Interviewer: The starting design is a 78-residue minibinder against an ACT domain-containing protein from Bacillota.

Target: MLVKQLSVFMENRPGRLYKLTHALGKEGIDFVTLSIADTKDFGIVRFIARDNERAFEILKNEGFTVGITELIGVEVADKPNALAEVVALMEQENINIEYLYSFVLTNHNTAKILMRVNDTERAVKILEQKGIKLLSEKIL

Starting binder: SEKEQSEIAFEFARMLIKRLKEKGDKSATVQRRIALMEDLVKNVPSSEVRNDEDLMDVLDKRYGITFDDVEILIDKAQ

Structure prediction before any mutation:
């Protein structure tokens, strides 16, 4: 039960993010979430769209370097220590979190956490055993 | 132009190598991937890497460095 994210490799130059968002916006693509990790020279735009497959094709056709990355999605209470508990569980089980980010939907007291780990199958089993709610593309 | 796109692709690879070396990750996996990317930059002719998509294909199919692996390397280079 994994969430598909689009990952776009991008030179950190003026106008590149605008070109990406404009290409998607022109085609009416609706974002679920967006996160940017960048350096001085290059970066990664990470996002989930409601129509990932169409977003992927649009960006491929515009010449972006784009791929699909599978993440673990979990839903936690929107409380101070809820994220820390998920992170501690992964550390306790010697699972490396390569990155994570979160978002909160309007009208909910919960947060959705998306994370990429080095051992996805074992992480999913551990999260299920602890009763942590896993997300799928259909729940988003 | 195709020549410019090829030069941009090789420059991306060289910058990634440089930033990874600056971060000093000594893990066997990162060090092996640095060496493989250095081999690509040195030995793969520009006619085989016309753009970023060719670069990703060569990394994956010839060197076993997938798109997901490059994403992780970019994160480590930050």
């Amino acid at each position: 039960m994994l969430v598909k994210q689009l990952s776009v490799f991008m030179e950190n130059r003026p106008g590149r993010l605008y070109k990406l968002t404009h290409a998607l916006g022109k085609e009416g693509i609706d974002f679920v979430t967006l996160s940017i990790a960048d350096t001085k020279d290059f970066g990664i735009v990470r996002f989930i769209a409601r129509d990932n497959e169409r977003a992927f094709e649009i960006l491929k056709n515009e010449g972006f370097t784009v791929g699909i990355t599978e993440l673990i999605g979990v839903e936690v209470a929107d409380k101070p220590n809820a994220l820390a508990e998920v992170v501690a569980l992964m550390e306790q089980e010697n699972i490396n979190i390569e990155y994570l980010y979160s978002f909160v939907l309007t009208n909910h007291n919960t947060a959705k956490i998306l994370m990429r780990v080095n051992d996805t199958e074992r992480a999913v089993k551990i999260l299920e055993q602890k009763g942590i709610k896993l997300l799928s593309e259909k729940i988003l | 132009s195709e020549k410019e796109q090829s030069e941009i692709a090789f420059e991306f690879a060289r910058m990634l190598i440089k930033r990874l070396k600056e971060k000093g990750d000594k893990s066997a996996t990162v060090q092996r991937r640095i060496a493989l990317m250095e081999d690509l930059v040195k030995n793969v002719p520009s006619s085989e890497v016309r753009n970023d998509e060719d670069l990703m294909d060569v990394l994956d199919k010839r060197y076993g460095i997938t798109f997901d692996d490059v994403e992780i390397l970019i994160d480590k280079a930050q």

How does it sit?

Designer: Every structure and binding outcome here is a computed prediction, with nothing measured in a laboratory. The binder's helix 4 lies across the target's strands, with helix 3 alongside near target Phe9. Helix 1 and the binder's tail meet the target loop carrying Asp41 and Phe42. Each round makes a substitution in the parent sequence, the best design so far.

Interviewer: Binder Arg19, in helix 1, forms a salt bridge with target Asp41 and touches Phe42. How does R19F stack up against the parent?

Designer: Behind it, in the prediction. No reliable pose emerges, but losing the charge pair may be the cost.

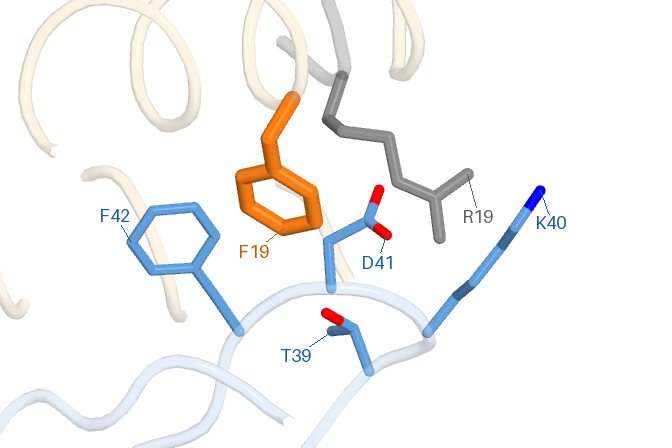
R19F near target Asp41 and Phe42, with the old side chain gray, the new one orange and target residues blue. Only one of the repeated predictions is pictured each time, with dashes for its possible hydrogen bonds; the text goes by what most predictions agree on, which may be fewer bonds.

Interviewer: Binder Asp52, in helix 3, sits near the target's similarly charged Glu11. What would you anticipate from D52L?

Designer: A predicted improvement, so this becomes the parent. Leu52 rests against target Thr65, probably replacing repulsion with useful packing.

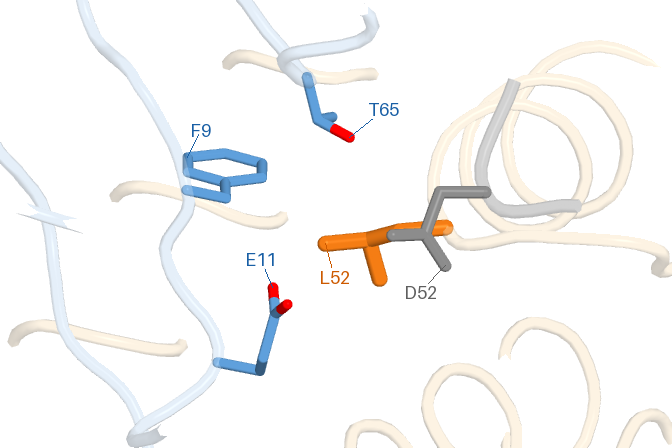
D52L beside target Phe9, Glu11 and Thr65.

Interviewer: Binder Phe67, in helix 4, covers target Ser7, Phe9, Thr65, Val66 and Gly67. With F67H, would the binder hold on more firmly?

Designer: No, it is expected to hold far less firmly. Its placement is uncertain, though a smaller, more polar ring plausibly covers these strands poorly.

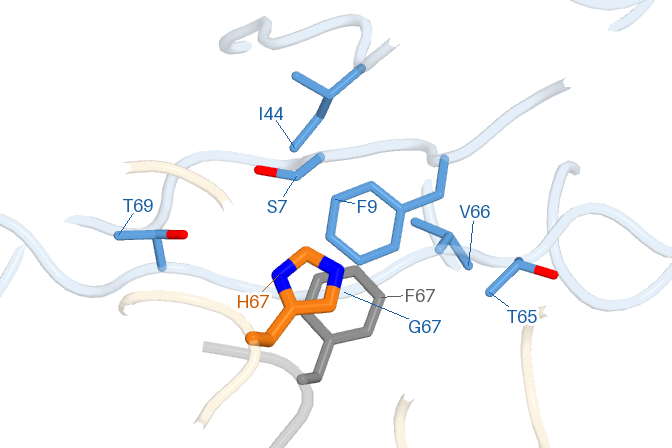
F67H among target Ser7, Phe9 and Thr65 to Gly67.

Interviewer: Binder Leu52 touches target Thr65. Does L52P sacrifice binding strength?

Designer: Yes, predicted strength falls. There is no dependable structure to inspect, but proline lacks a backbone amide hydrogen and may disturb helix 3.

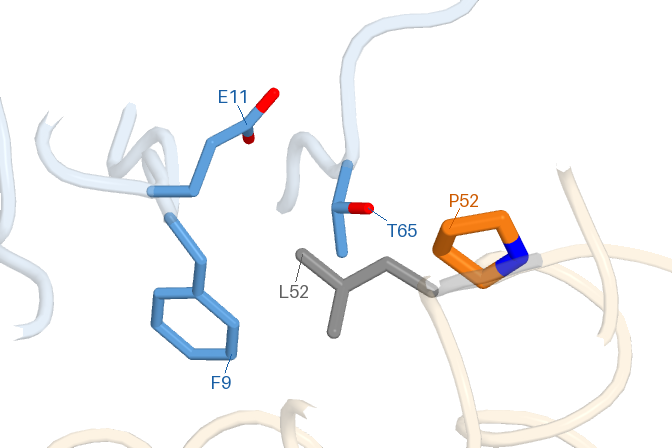
L52P near target Phe9, Glu11 and Thr65.

Interviewer: Back at binder Phe67, on the strands around target Phe9, how does F67W compare with the parent?

Designer: It ranks behind on computed binding. The pose is unresolved; tryptophan may be too bulky for the space.

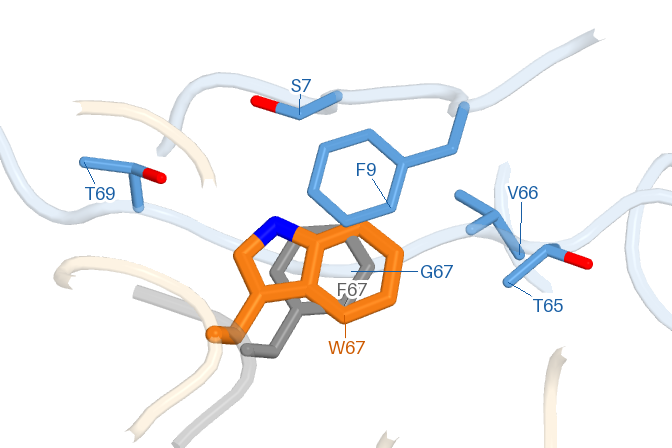
F67W with target Ser7, Phe9, Gly67 and Thr69.

Interviewer: What would you expect from F67Y, on that same target patch?

Designer: A large predicted decline, with no trustworthy pose. Tyrosine adds only a hydroxyl, which might crowd the site or be buried without a partner.

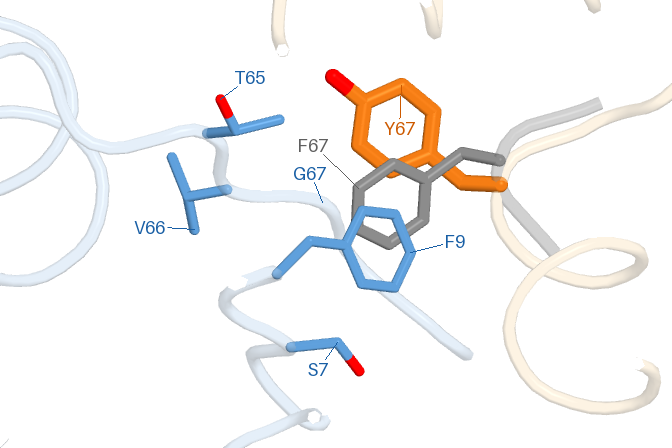
F67Y beside target Ser7, Phe9 and Val66.

Interviewer: Binder Glu53, in helix 3, makes a salt bridge with target Lys60. Would E53N give a firmer hold?

Designer: Yes, the modelled hold is firmer, and E53N joins the parent. Asn53 hydrogen-bonds to the backbone of target Gly63 and Phe64 and touches Thr65. The short amide seems to suit this loop, since it can donate hydrogen bonds as well as accept them.

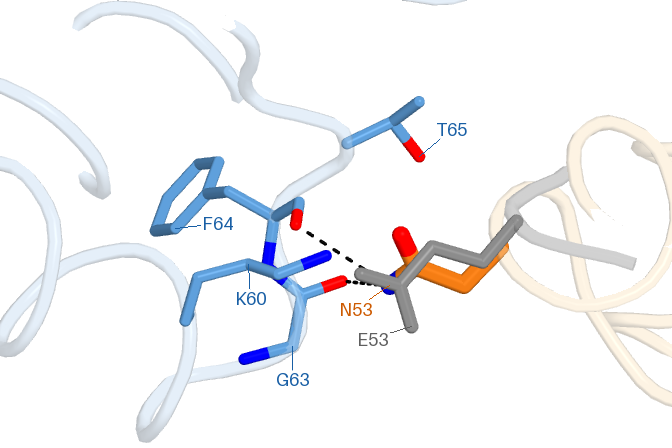
E53N with target Lys60, Gly63, Phe64 and Thr65.

Interviewer: Binder Phe67 still spans target Ser7, Phe9 and Thr65 to Gly67. Does F67V cost binding strength?

Designer: Yes, a great deal, by prediction. The binder cannot be placed with confidence, but valine is probably too short to cover what the ring does.

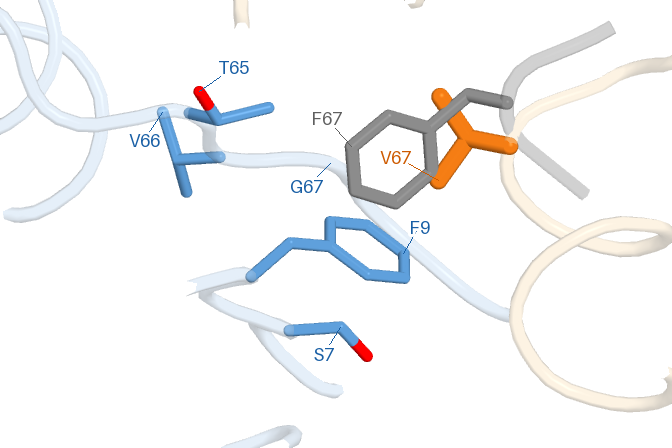
F67V among target Ser7, Phe9 and Thr65 to Gly67.

Interviewer: Binder Ile74, in the tail, touches target Phe9, Phe42 and Ile44. Where does I74F stand against the parent?

Designer: Ahead in predicted binding, and it is carried forward. Phe74 keeps those neighbours and adds target Thr39 and Gly43, so the larger ring likely fills this hydrophobic patch better. Helix 1 contacts also shift, with binder Ile8 meeting target Phe42 and binder Leu16 leaving it.

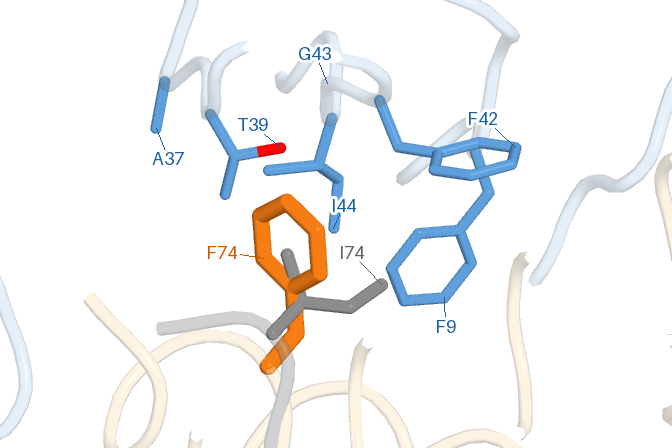
I74F with target Phe9, Thr39, Phe42, Gly43 and Ile44.

Interviewer: Binder Phe12, in helix 1, now lies against target Phe9 and Phe42. What do you anticipate from F12M?

Designer: A steep decline in computed binding. Met12 reaches both rings, so the partners alone don't explain it. A flexible chain may fit them less snugly than an aromatic ring, and binder Leu52 and Met56 lose some packing too.

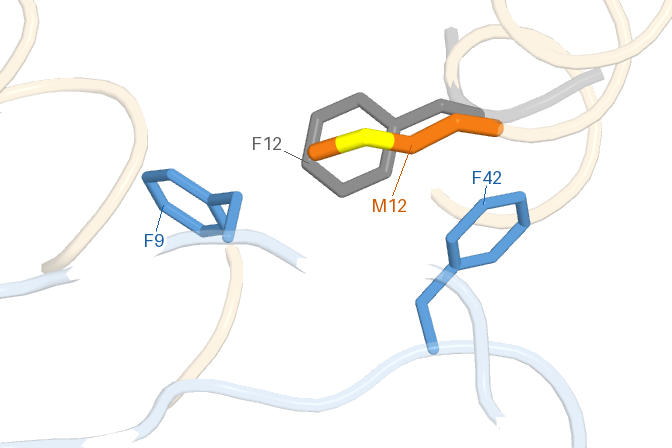
F12M beside target Phe9 and Phe42.

Interviewer: Binder Phe67 keeps its strand contacts around target Phe9. Would F67H tighten the hold in this newer parent?

Designer: No, the predicted hold is again far weaker. His67 touches target Phe9, Val66 and Gly67 and hydrogen-bonds to the Gly67 backbone, but leaves Ser7 and Thr65. Binder Glu71 also loses its hydrogen bond to target Tyr99. The new bond apparently cannot replace phenylalanine's fit.

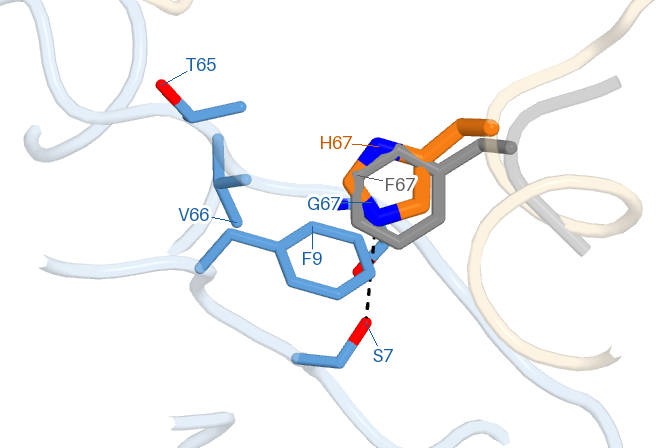
F67H with target Ser7, Phe9, Thr65, Val66 and Gly67.

Interviewer: In this parent, binder Arg19 touches only target Thr39. Does R19Y sacrifice strength?

Designer: No, predicted strength is about preserved, and the parent stays as it is. Tyr19 also touches Thr39. Unlike in the R19F round, there is no salt bridge to lose, which may explain the difference.

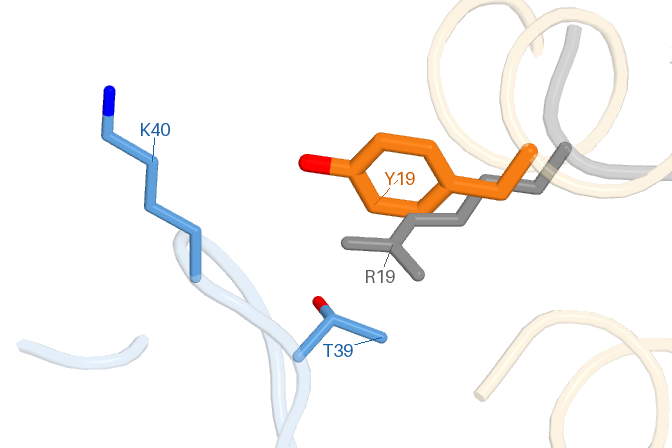
R19Y near target Thr39 and Lys40.

Interviewer: Returning to binder Phe12, against target Phe9 and Phe42, how does F12I measure up?

Designer: Far behind the parent, as modelled. Ile12 keeps Phe42 but loses Phe9. Together with F12M, this suggests that hydrophobicity alone is insufficient and the ring's shape matters.

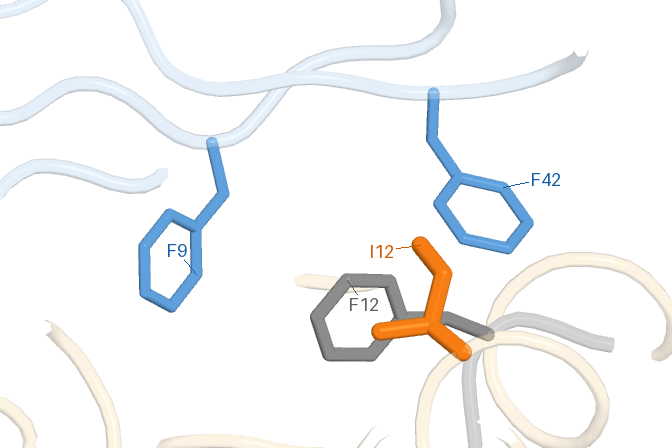
F12I beside target Phe9 and Phe42.

Interviewer: Binder Glu71, in helix 4, hydrogen-bonds to target Ser7, Thr69 and Tyr99, touches Ile44, and forms salt bridges with Arg46 and Arg116. What would you expect from E71G?

Designer: Essentially no predicted change, and the parent keeps Glu71. Gly71 makes just a backbone hydrogen bond to target Arg46, while binder Asp68 gains a hydrogen bond to target Thr69. The contacts don't readily explain the tie; perhaps glutamate's bonds only repay the cost of shedding its water.

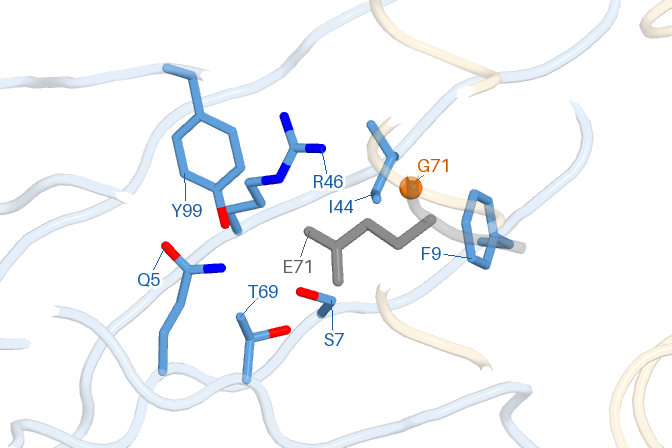
E71G among target Ser7, Arg46, Thr69 and Tyr99.

Interviewer: The binder's own Glu11, in helix 1, touches target Phe42. With E11K, would it hold more firmly?

Designer: Yes, according to the prediction, and E11K enters the parent. Lys11 keeps Phe42 and forms a salt bridge with target Asp41, so a positive charge likely suits this acidic spot. Binder Lys23 also pairs with target Glu98, which may contribute.

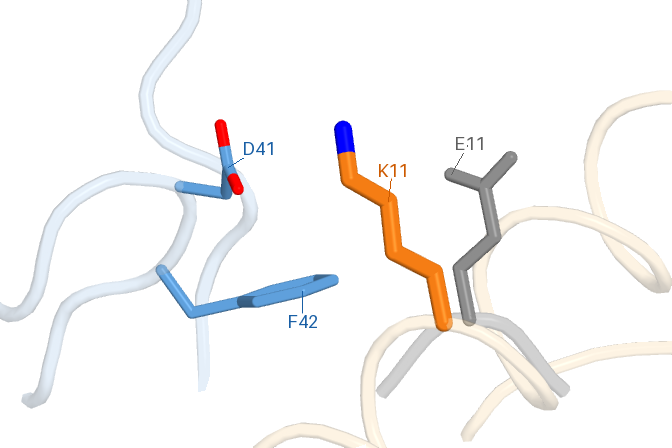
E11K beside target Asp41 and Phe42.

Interviewer: Binder Gln78, at the tail's tip, now has no lasting target contact. Does Q78L give up any strength?

Designer: No, computed strength is about the same, so the parent is unchanged. Leu78 reaches target Ala37 and Asp38, but packing by a mobile chain end may be worth little, and the salt bridge from binder Lys23 disappears.

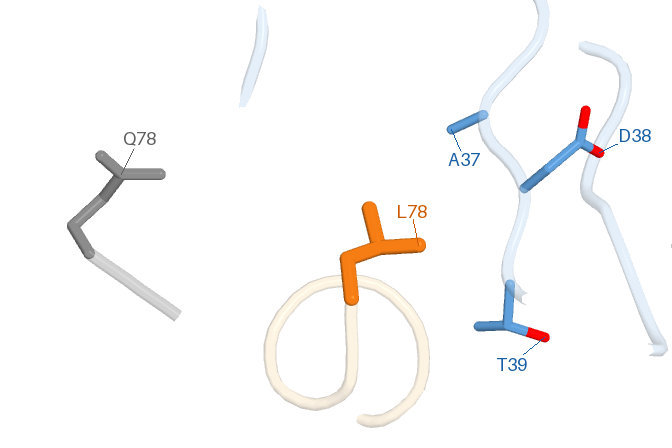
Q78L near target Ala37, Asp38 and Thr39, with the old binder laid onto the new pose.

Interviewer: Which design comes out best overall?

Designer: D52L+E53N+I74F+E11K, which is predicted to bind far better than the start and has a confidently modelled interface.

Its sequence: SEKEQSEIAFKFARMLIKRLKEKGDKSATVQRRIALMEDLVKNVPSSEVRNLNDLMDVLDKRYGITFDDVEILFDKAQ

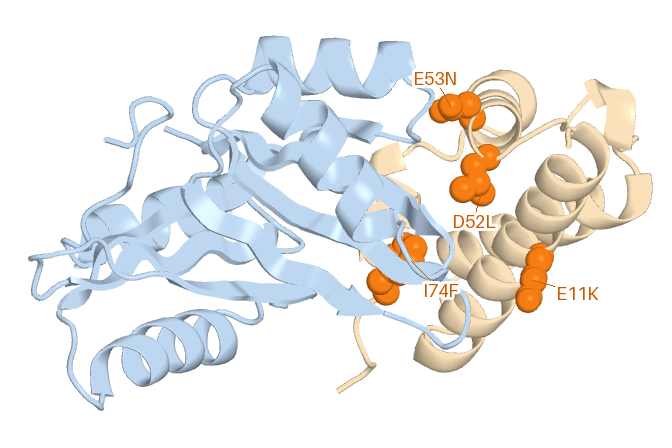
The whole final complex, target pale blue and binder pale orange, with side chains that differ from the start as orange spheres.

Interviewer: So what does this target want from a binder?

Designer: The predictions favor phenylalanine at binder positions 12, 67 and 74. All three meet target Phe9, with Phe67 covering the neighbouring strand and Phe12 and Phe74 also engaging target Phe42. Around that core, they favor leucine at 52 against target Thr65, asparagine at 53 for the backbone near target Gly63, and lysine at 11 opposite target Asp41.

They argue against non-aromatic replacements at 12, against smaller, larger or more polar side chains at 67, and against aspartate or proline at 52. Binder Arg19 seems worth keeping when it pairs with target Asp41. Positions 71 and 78 tolerate the substitutions tried, so even a residue as well connected as Glu71 need not be what carries the predicted binding.